Scientist: The target is nicotinamide-nucleotide amidase from Sphingobacterium, with this sequence: MKRKIDEPAMHRCGEYLAERGLKLMCAESMTAGFLSSTWALEVCSGNYYLGSIVCYDDSIKKNLLGIPQSILDAHTAESIETTLALVEGLEKLVADADVYVAVTGLAFDSPNPNQHRPVGTVYYVFSYRGKRKVFEKHFEGNAGAILIQTCNSIYADLYKWIQQFN

The starting design is a 65-residue minibinder: PSDAARRKGMLLYQYVQLARMNLAHARAKGTPAEIRRDEAQLREAEREFSEHLDRFPALRPAYGL

Modelled complex:
Amino acid sequence: MKRKIDEPAMHRCGEYLAERGLKLMCAESMTAGFLSSTWALEVCSGNYYLGSIVCYDDSIKKNLLGIPQSILDAHTAESIETTLALVEGLEKLVADADVYVAVTGLAFDSPNPNQHRPVGTVYYVFSYRGKRKVFEKHFEGNAGAILIQTCNSIYADLYKWIQQFN
Amino acid sequence: PSDAARRKGMLLYQYVQLARMNLAHARAKGTPAEIRRDEAQLREAEREFSEHLDRFPALRPAYGL
């Protein structure tokens, strides 16, 4: 692959969480298990990583994470509003985690005629003990490049953001 | 093989899977130029993975090789 996972950034983020005993839970749509896989491959993951919900289809967002159909209708599945709601649903489902990450976005053209955002648009949201941070990113390249850049951006932004509170 | 070699092998294998996904999409909906680009990326990912397995042949059974 021309683009690679930033392994030092992944490790810095994971080591920080592990050293502080912080437990991480994720909800991912667009990344389709790739974010989960890279978290699990980080050498410290056994000390912080609880797991992920791969909520790829809207039915999983609704039925497992409790996303109202009205949010999906109003904002589409790939939006700040849906990504915030995924974090909220994840907090209710797995109340004992410390850090929550949700991600949505477009690695391919959407079949939804109401989705007008370009391919490469990515939203992710962090939550830590009631504090939240929303991100909107735009990445270039094919689907694989977008997934890799998404993971790298999450590692860097989470590491930077979470340090402010510990 | 070390834990680091095992983890690197798994990451390189994921790059192969991402490249396969990209190429399948390009063949279904892409241009000839996009197909050629994604074929080249798949060959590169496959080469990197193969070289890693050549350096650490004890890893091959985990991948059915």

Where on the target does it sit?

Colleague: Its first helix lies across a largely hydrophobic surface formed by the target's Ile5, Phe34, Leu41, Phe108, Ala143, Gly144 and Ile148. The target's Lys4, Glu7 and Asn142 offer polar partners, and the binder's second helix reaches Lys4 and Asn142. All the structures and outcomes here come from computation, not from experiment.

Scientist: The first round combines Leu11 to Asn, Tyr15 to Met and Glu44 to Met. Is that favourable or unfavourable for binding?

Colleague: Strongly unfavourable, by prediction. In the binder's first helix, Leu11 rests against the target's Ile5 and Glu7, while Tyr15 lies against the target's Lys4 and Ile148 and hydrogen-bonds to its Ile5 backbone. Binder Glu44, in the second helix, has no steady contact. The variant cannot be placed reliably. Disturbing positions 11 and 15 is the likelier cause, though the mutations aren't separated. The start remains the running best.

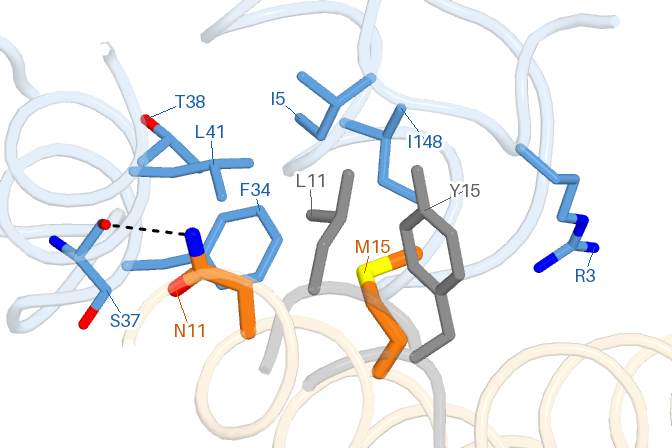
Tyr15 to Met and Leu11 to Asn, with old side chains gray, new ones orange, and target residues including Ile5, Leu41 and Ile148 blue. Only one of the repeated predictions is pictured each time, with dashes for its possible hydrogen bonds; the discussion ignores those that don't recur across predictions.

Scientist: Gain, loss or no change from Asp3 to Met?

Colleague: A predicted loss, so Asp3 stays. Near the start of the binder's first helix, it only grazes the target's Val43, yet with methionine the binding arrangement becomes uncertain. So faint a contact doesn't explain that. Aspartate often stabilises the beginning of a helix, which might matter here.

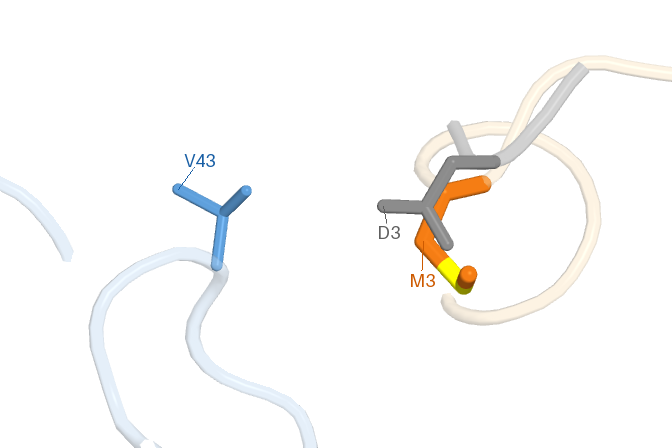
Asp3 to Met, beside the target's Val43.

Scientist: Is Gln14 to Lys likely to be harmful to binding?

Colleague: No, it is predicted to be highly beneficial, and becomes the running best. Midway along the first helix, glutamine leans on the target's Phe34. Lysine keeps that contact, extends to the target's Ser37 and Leu41, and hydrogen-bonds to Ser37. Binder Leu11 now meets that leucine too. Lysine's long hydrocarbon stem plausibly suits the greasy surface while its amino tip reaches a polar partner.

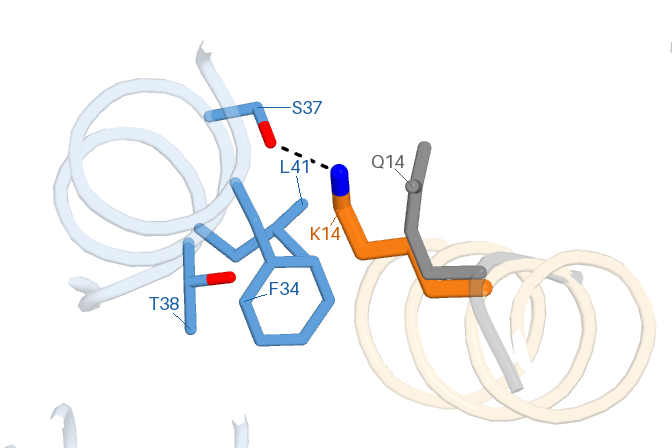
Gln14 to Lys, with the target's Phe34, Ser37, Thr38 and Leu41.

Scientist: What's the verdict on Arg7 to Leu?

Colleague: Unfavourable, with much weaker predicted binding. From the first helix, arginine hydrogen-bonds to the backbone of the target's Ala40 and Leu41. Leucine settles against the target's Leu41 and Val43, but its side chain cannot form those bonds. Binder Gln41 also loses its hydrogen bond to the target's Asn142. Hydrophobic contact seems a poor substitute for the polar anchor, and Arg7 is retained.

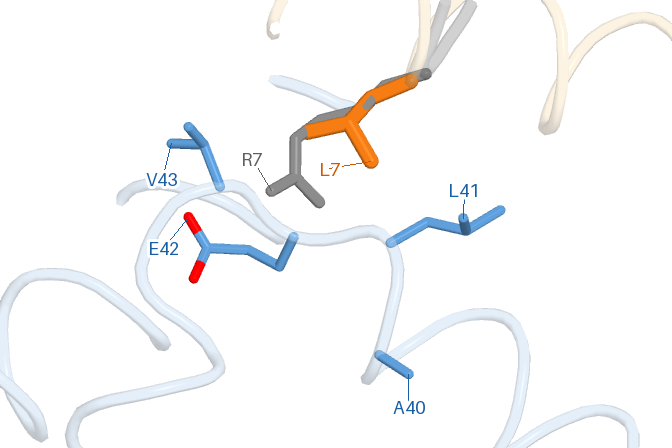
Arg7 to Leu, with the target's Ala40, Leu41, Glu42 and Val43.

Scientist: Is Tyr15 to Gln favourable or unfavourable?

Colleague: Very unfavourable in the prediction, so tyrosine stays. Its ring lies against the target's Lys4 and Ile148, and it bonds to the target's Ile5 backbone. With glutamine, no dependable complex emerges. Glutamine can form hydrogen bonds, but presumably lacks the reach and broad surface to do both jobs.

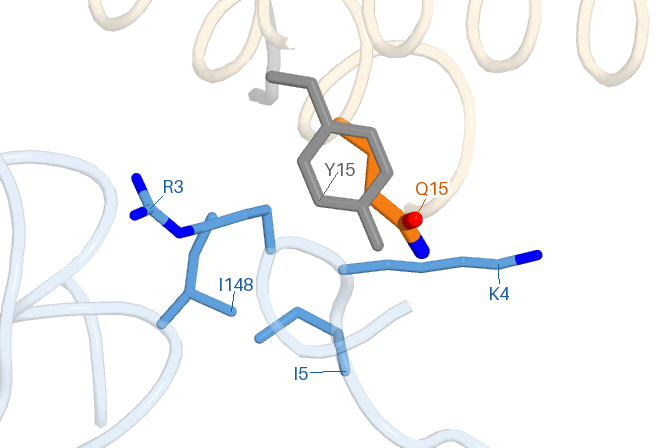
Tyr15 to Gln, with the target's Arg3, Lys4, Ile5 and Ile148.

Scientist: Does Ala19 to Gly bring a gain, a loss or no change?

Colleague: A computed gain, and Gly19 joins Lys14 in the running best. Neither alanine nor glycine at this first-helix position touches the target consistently, so the contacts offer no explanation. Glycine usually makes a helix less stable, so that rule of thumb doesn't account for it either.

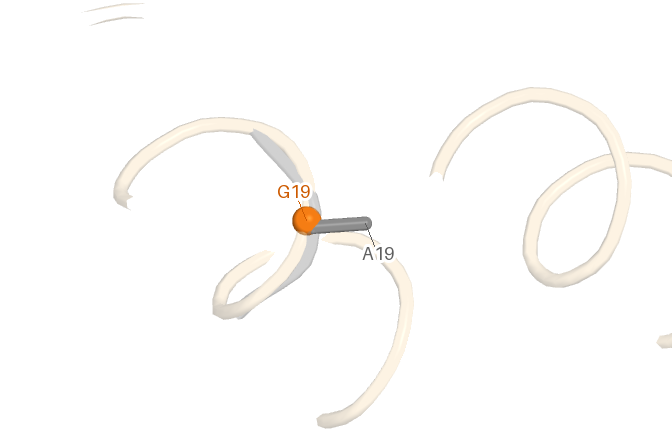
Ala19 to Gly, with no target residue near enough to be drawn.

Scientist: Is Leu11 to Tyr likely to hurt binding?

Colleague: Yes, it is expected to hurt badly, and is dropped. Leucine nestles among the target's Ile5, Glu7 and Leu41, whereas the tyrosine variant finds no convincing position on the target. A larger, rigid ring with a polar tip may not fit the space that leucine fills.

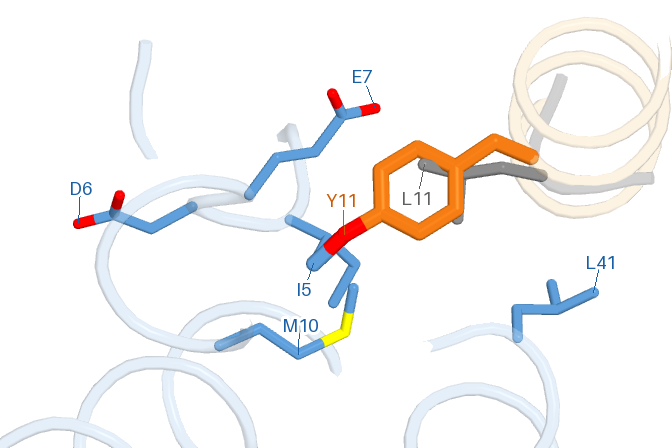
Leu11 to Tyr, with target residues including Ile5, Glu7, Met10 and Leu41.

Scientist: And the verdict on Arg37 to Lys?

Colleague: Unfavourable, with weaker modelled binding, so the binder keeps Arg37. This second-helix arginine just brushes the target's Asn142, and lysine makes no lasting contact. The charge is conserved, so arginine's reach or shape may matter, but such a marginal contact is thin evidence.

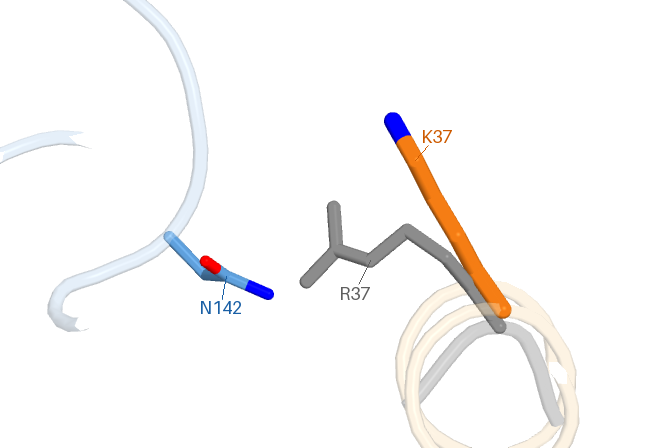
Arg37 to Lys, near the target's Asn142.

Scientist: Tell me whether Gln41 to Met is favourable or unfavourable.

Colleague: It is predicted to be strongly unfavourable, and isn't kept. In the second helix, glutamine rests against the target's Arg3 and hydrogen-bonds to its Asn142. Methionine preserves only the Arg3 contact. Binder Lys14 also shifts its packing from the target's Ser37 to Thr38. The missing amide, that shift or both could be responsible.

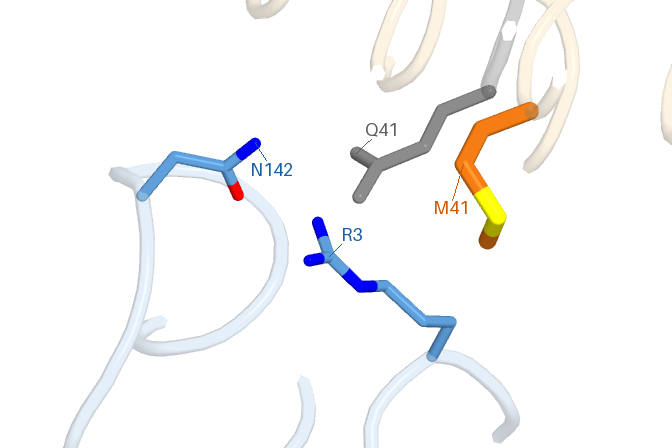
Gln41 to Met, with the target's Arg3 and Asn142.

Scientist: The next round has Gly9 to Ala, Asn22 to Asp and Glu34 to Asp. Gain, loss or no change?

Colleague: A predicted gain, and all three enter the running best. Binder Asn22, in the first helix, sits against the target's Asn142 and hydrogen-bonds to it and to the target's Gly144 backbone. Aspartate keeps all this, adding a salt bridge to the target's Arg3 and a bond to its Ala143 backbone, although binder Gln41 loses its bond to Asn142. A carboxylate suits an arginine and backbone amides, making Asp22 the plausible contributor. Binder positions 9 and 34 have no steady contact before or after, but their share can't be separated out.

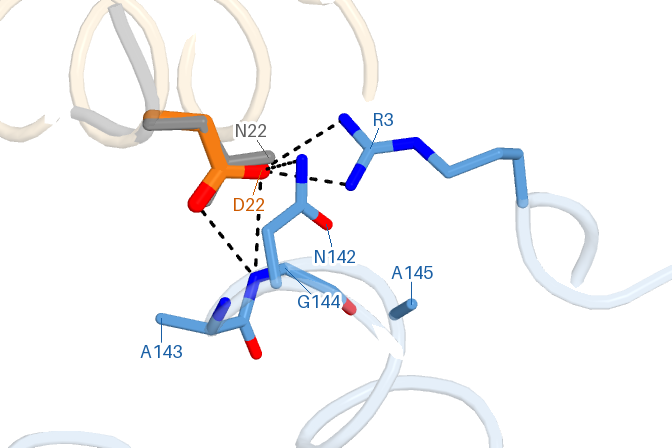
Asn22 to Asp, with the target's Arg3, Asn142, Ala143, Gly144 and Ala145.

Scientist: Is Gly19 to Trp likely to be harmful?

Colleague: Yes, very harmful by prediction, so glycine stays. It scarcely reaches the target's Arg3, while tryptophan presses against the target's Arg3, Gly144, Ala145 and Ile148. But binder Asp22 loses its salt bridge, binder Met21 leaves the target's Ala143, and binder Lys14 moves its packing from the target's Ser37 to Thr38. The bulk seems to displace better interactions. Since glycine also outperforms alanine, smallness may be what counts here.

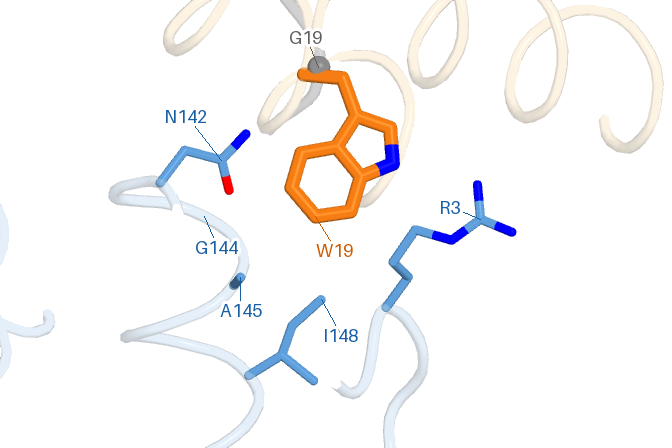
Gly19 to Trp, with target residues including Arg3, Gly144, Ala145 and Ile148.

Scientist: What's the verdict on Lys14 to Ala, Tyr15 to His and Leu18 to Arg together?

Colleague: Unfavourable, with binding expected to be far weaker. The running best stands. These residues form the middle of the first helix's binding face, with Leu18 against the target's Phe34, Gly144 and Ile148, and the variant has no trustworthy placement. Alanine lacks lysine's reach toward the target's Ser37, histidine is shorter than tyrosine, and arginine brings charge to a hydrophobic patch. Any of these could contribute.

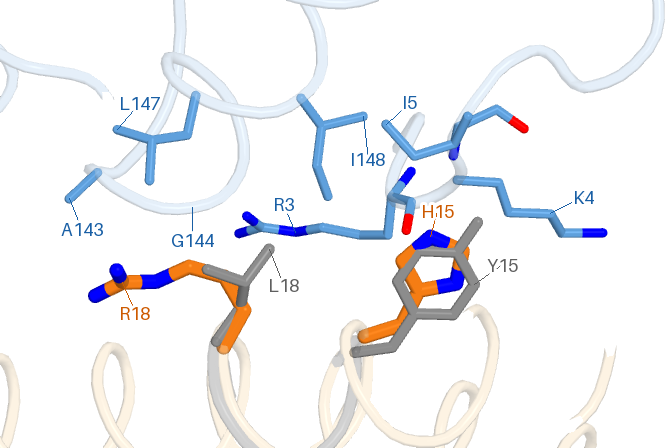
Tyr15 to His and Leu18 to Arg, with target residues including Lys4, Ile5, Gly144 and Ile148.

Scientist: Are Lys8 to Arg, Leu11 to Ser and Glu48 to Asp jointly favourable or unfavourable?

Colleague: Heavily unfavourable as modelled, and none is kept. In the first helix, Lys8 forms a salt bridge with the target's Glu7, which arginine fails to maintain. Serine only skims the target's Glu7 and Leu41 and loses leucine's contact with its Ile5. In the second helix, Asp48 preserves the salt bridge to the target's Lys4. Binder Arg7 gains packing against the target's Leu41, and binder Gln41 regains its bond to the target's Asn142, but these apparently cannot offset the losses.

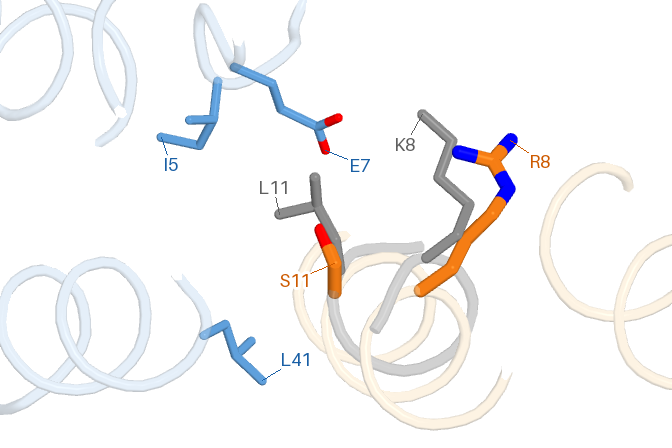
Leu11 to Ser and Lys8 to Arg, with the target's Ile5, Glu7 and Leu41.

Scientist: Gain, loss or no change from Met21 to Gly, Arg37 to Ile and Asp38 to Leu?

Colleague: A large predicted loss, leaving the running best unchanged. Glycine gives up the first-helix methionine's contact with the target's Phe108 and Ala143. In the second helix, isoleucine loses arginine's light touch on the target's Asn142, and leucine replaces aspartate's hydrogen bond to it with a glancing contact. Binder Asp22 also loses its bonds to that asparagine and the Ala143 backbone, while binder Lys14 picks up the target's Thr38. This end of the interface seems to loosen, though no single mutation can be blamed.

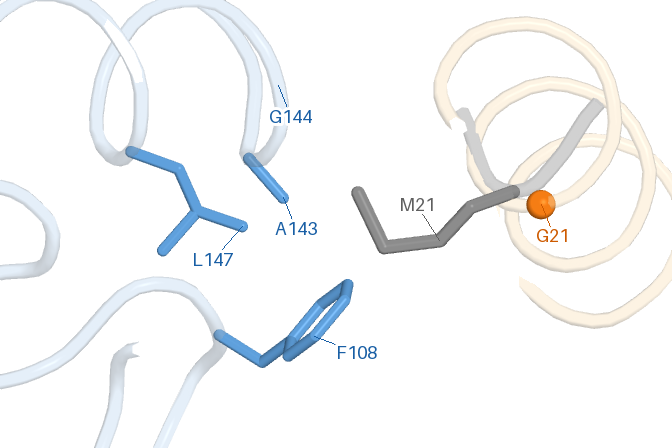
Met21 to Gly, with the target's Phe108, Ala143, Gly144 and Leu147.

Scientist: Would Tyr15 to Trp be likely to harm binding?

Colleague: Yes, the predicted harm is large, and tyrosine remains. Tryptophan still lies against the target's Lys4 and Ile5, but loses its Ile148 and the bond to its Ile5 backbone. Binder Gln41 recovers its bond to the target's Asn142 without rescuing the design. An aromatic ring alone appears insufficient, and tyrosine's shape and hydroxyl probably both matter.

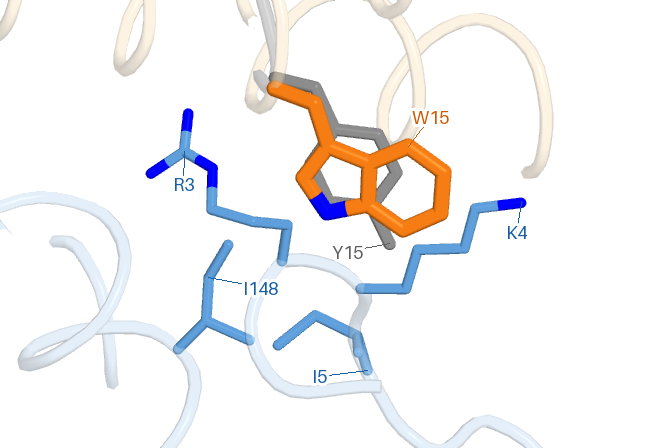
Tyr15 to Trp, with the target's Arg3, Lys4, Ile5 and Ile148.

Scientist: What's the verdict on Tyr15 to Trp with Leu18 to Gln and His25 to Trp?

Colleague: Unfavourable, with far weaker computed binding, so none is carried forward. Binder Tyr15 and Leu18 both cover the target's Ile148, and binder His25, further along the first helix, meets the target's Phe108. The variant's position is too uncertain to assign contacts. Trp15 is already damaging alone, so the cost of a polar residue at 18 or a bigger ring at 25 is unknown.

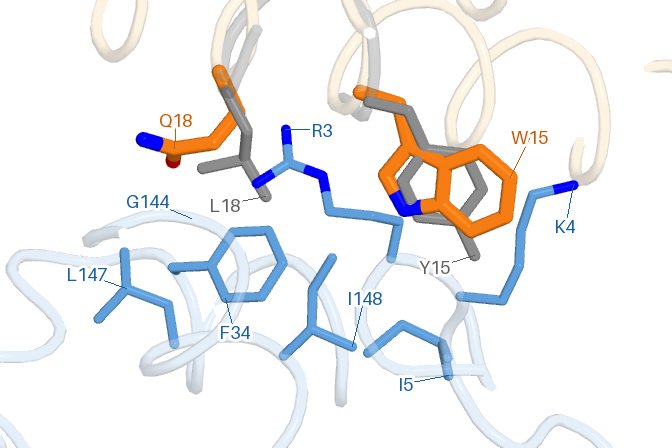
Leu18 to Gln and Tyr15 to Trp, overlaid on the earlier design's pose, with target residues including Lys4, Ile5, Phe34 and Ile148.

Scientist: Which design comes out best overall?

Colleague: The one carrying Gly9 to Ala, Gln14 to Lys, Ala19 to Gly, Asn22 to Asp and Glu34 to Asp. It is predicted to bind far better than the start, with a confidently modelled interface: PSDAARRKAMLLYKYVQLGRMDLAHARAKGTPADIRRDEAQLREAEREFSEHLDRFPALRPAYGL

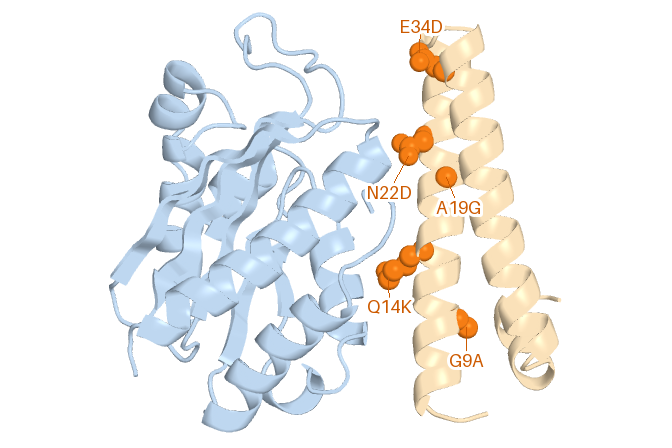
The whole final complex, with the target pale blue, the binder pale orange and side chains that differ from the start as orange spheres.

Scientist: So what does this target want from a binder?

Colleague: The predictions favour a helix with a closely fitted hydrophobic face. That means leucine at binder position 11, and tyrosine at 15 to span the target's Ile148 and Ile5 backbone. Lysine at 14 covers the target's Phe34 and Leu41 while bonding to its Ser37. Binder Leu18 and Met21 extend the face, though they are only changed alongside other residues.

Around it, the predictions favour polar anchors: binder Arg7 for the target's Leu41 backbone, binder Asp22 for the target's Arg3 and its Asn142 to Gly144 stretch, and glutamine over methionine at binder position 41. With less direct support, binder Lys8, Asp38 and Glu48 pair with the target's Glu7, Asn142 and Lys4 respectively.

They argue against bulk at binder positions 11 and 19, replacing Tyr15, and trading hydrogen-bonding side chains for greasy ones. Even the binder's peripheral Asp3 and Arg37 fare better than their replacements. Extra contact is not expected to help when it displaces interactions that already fit.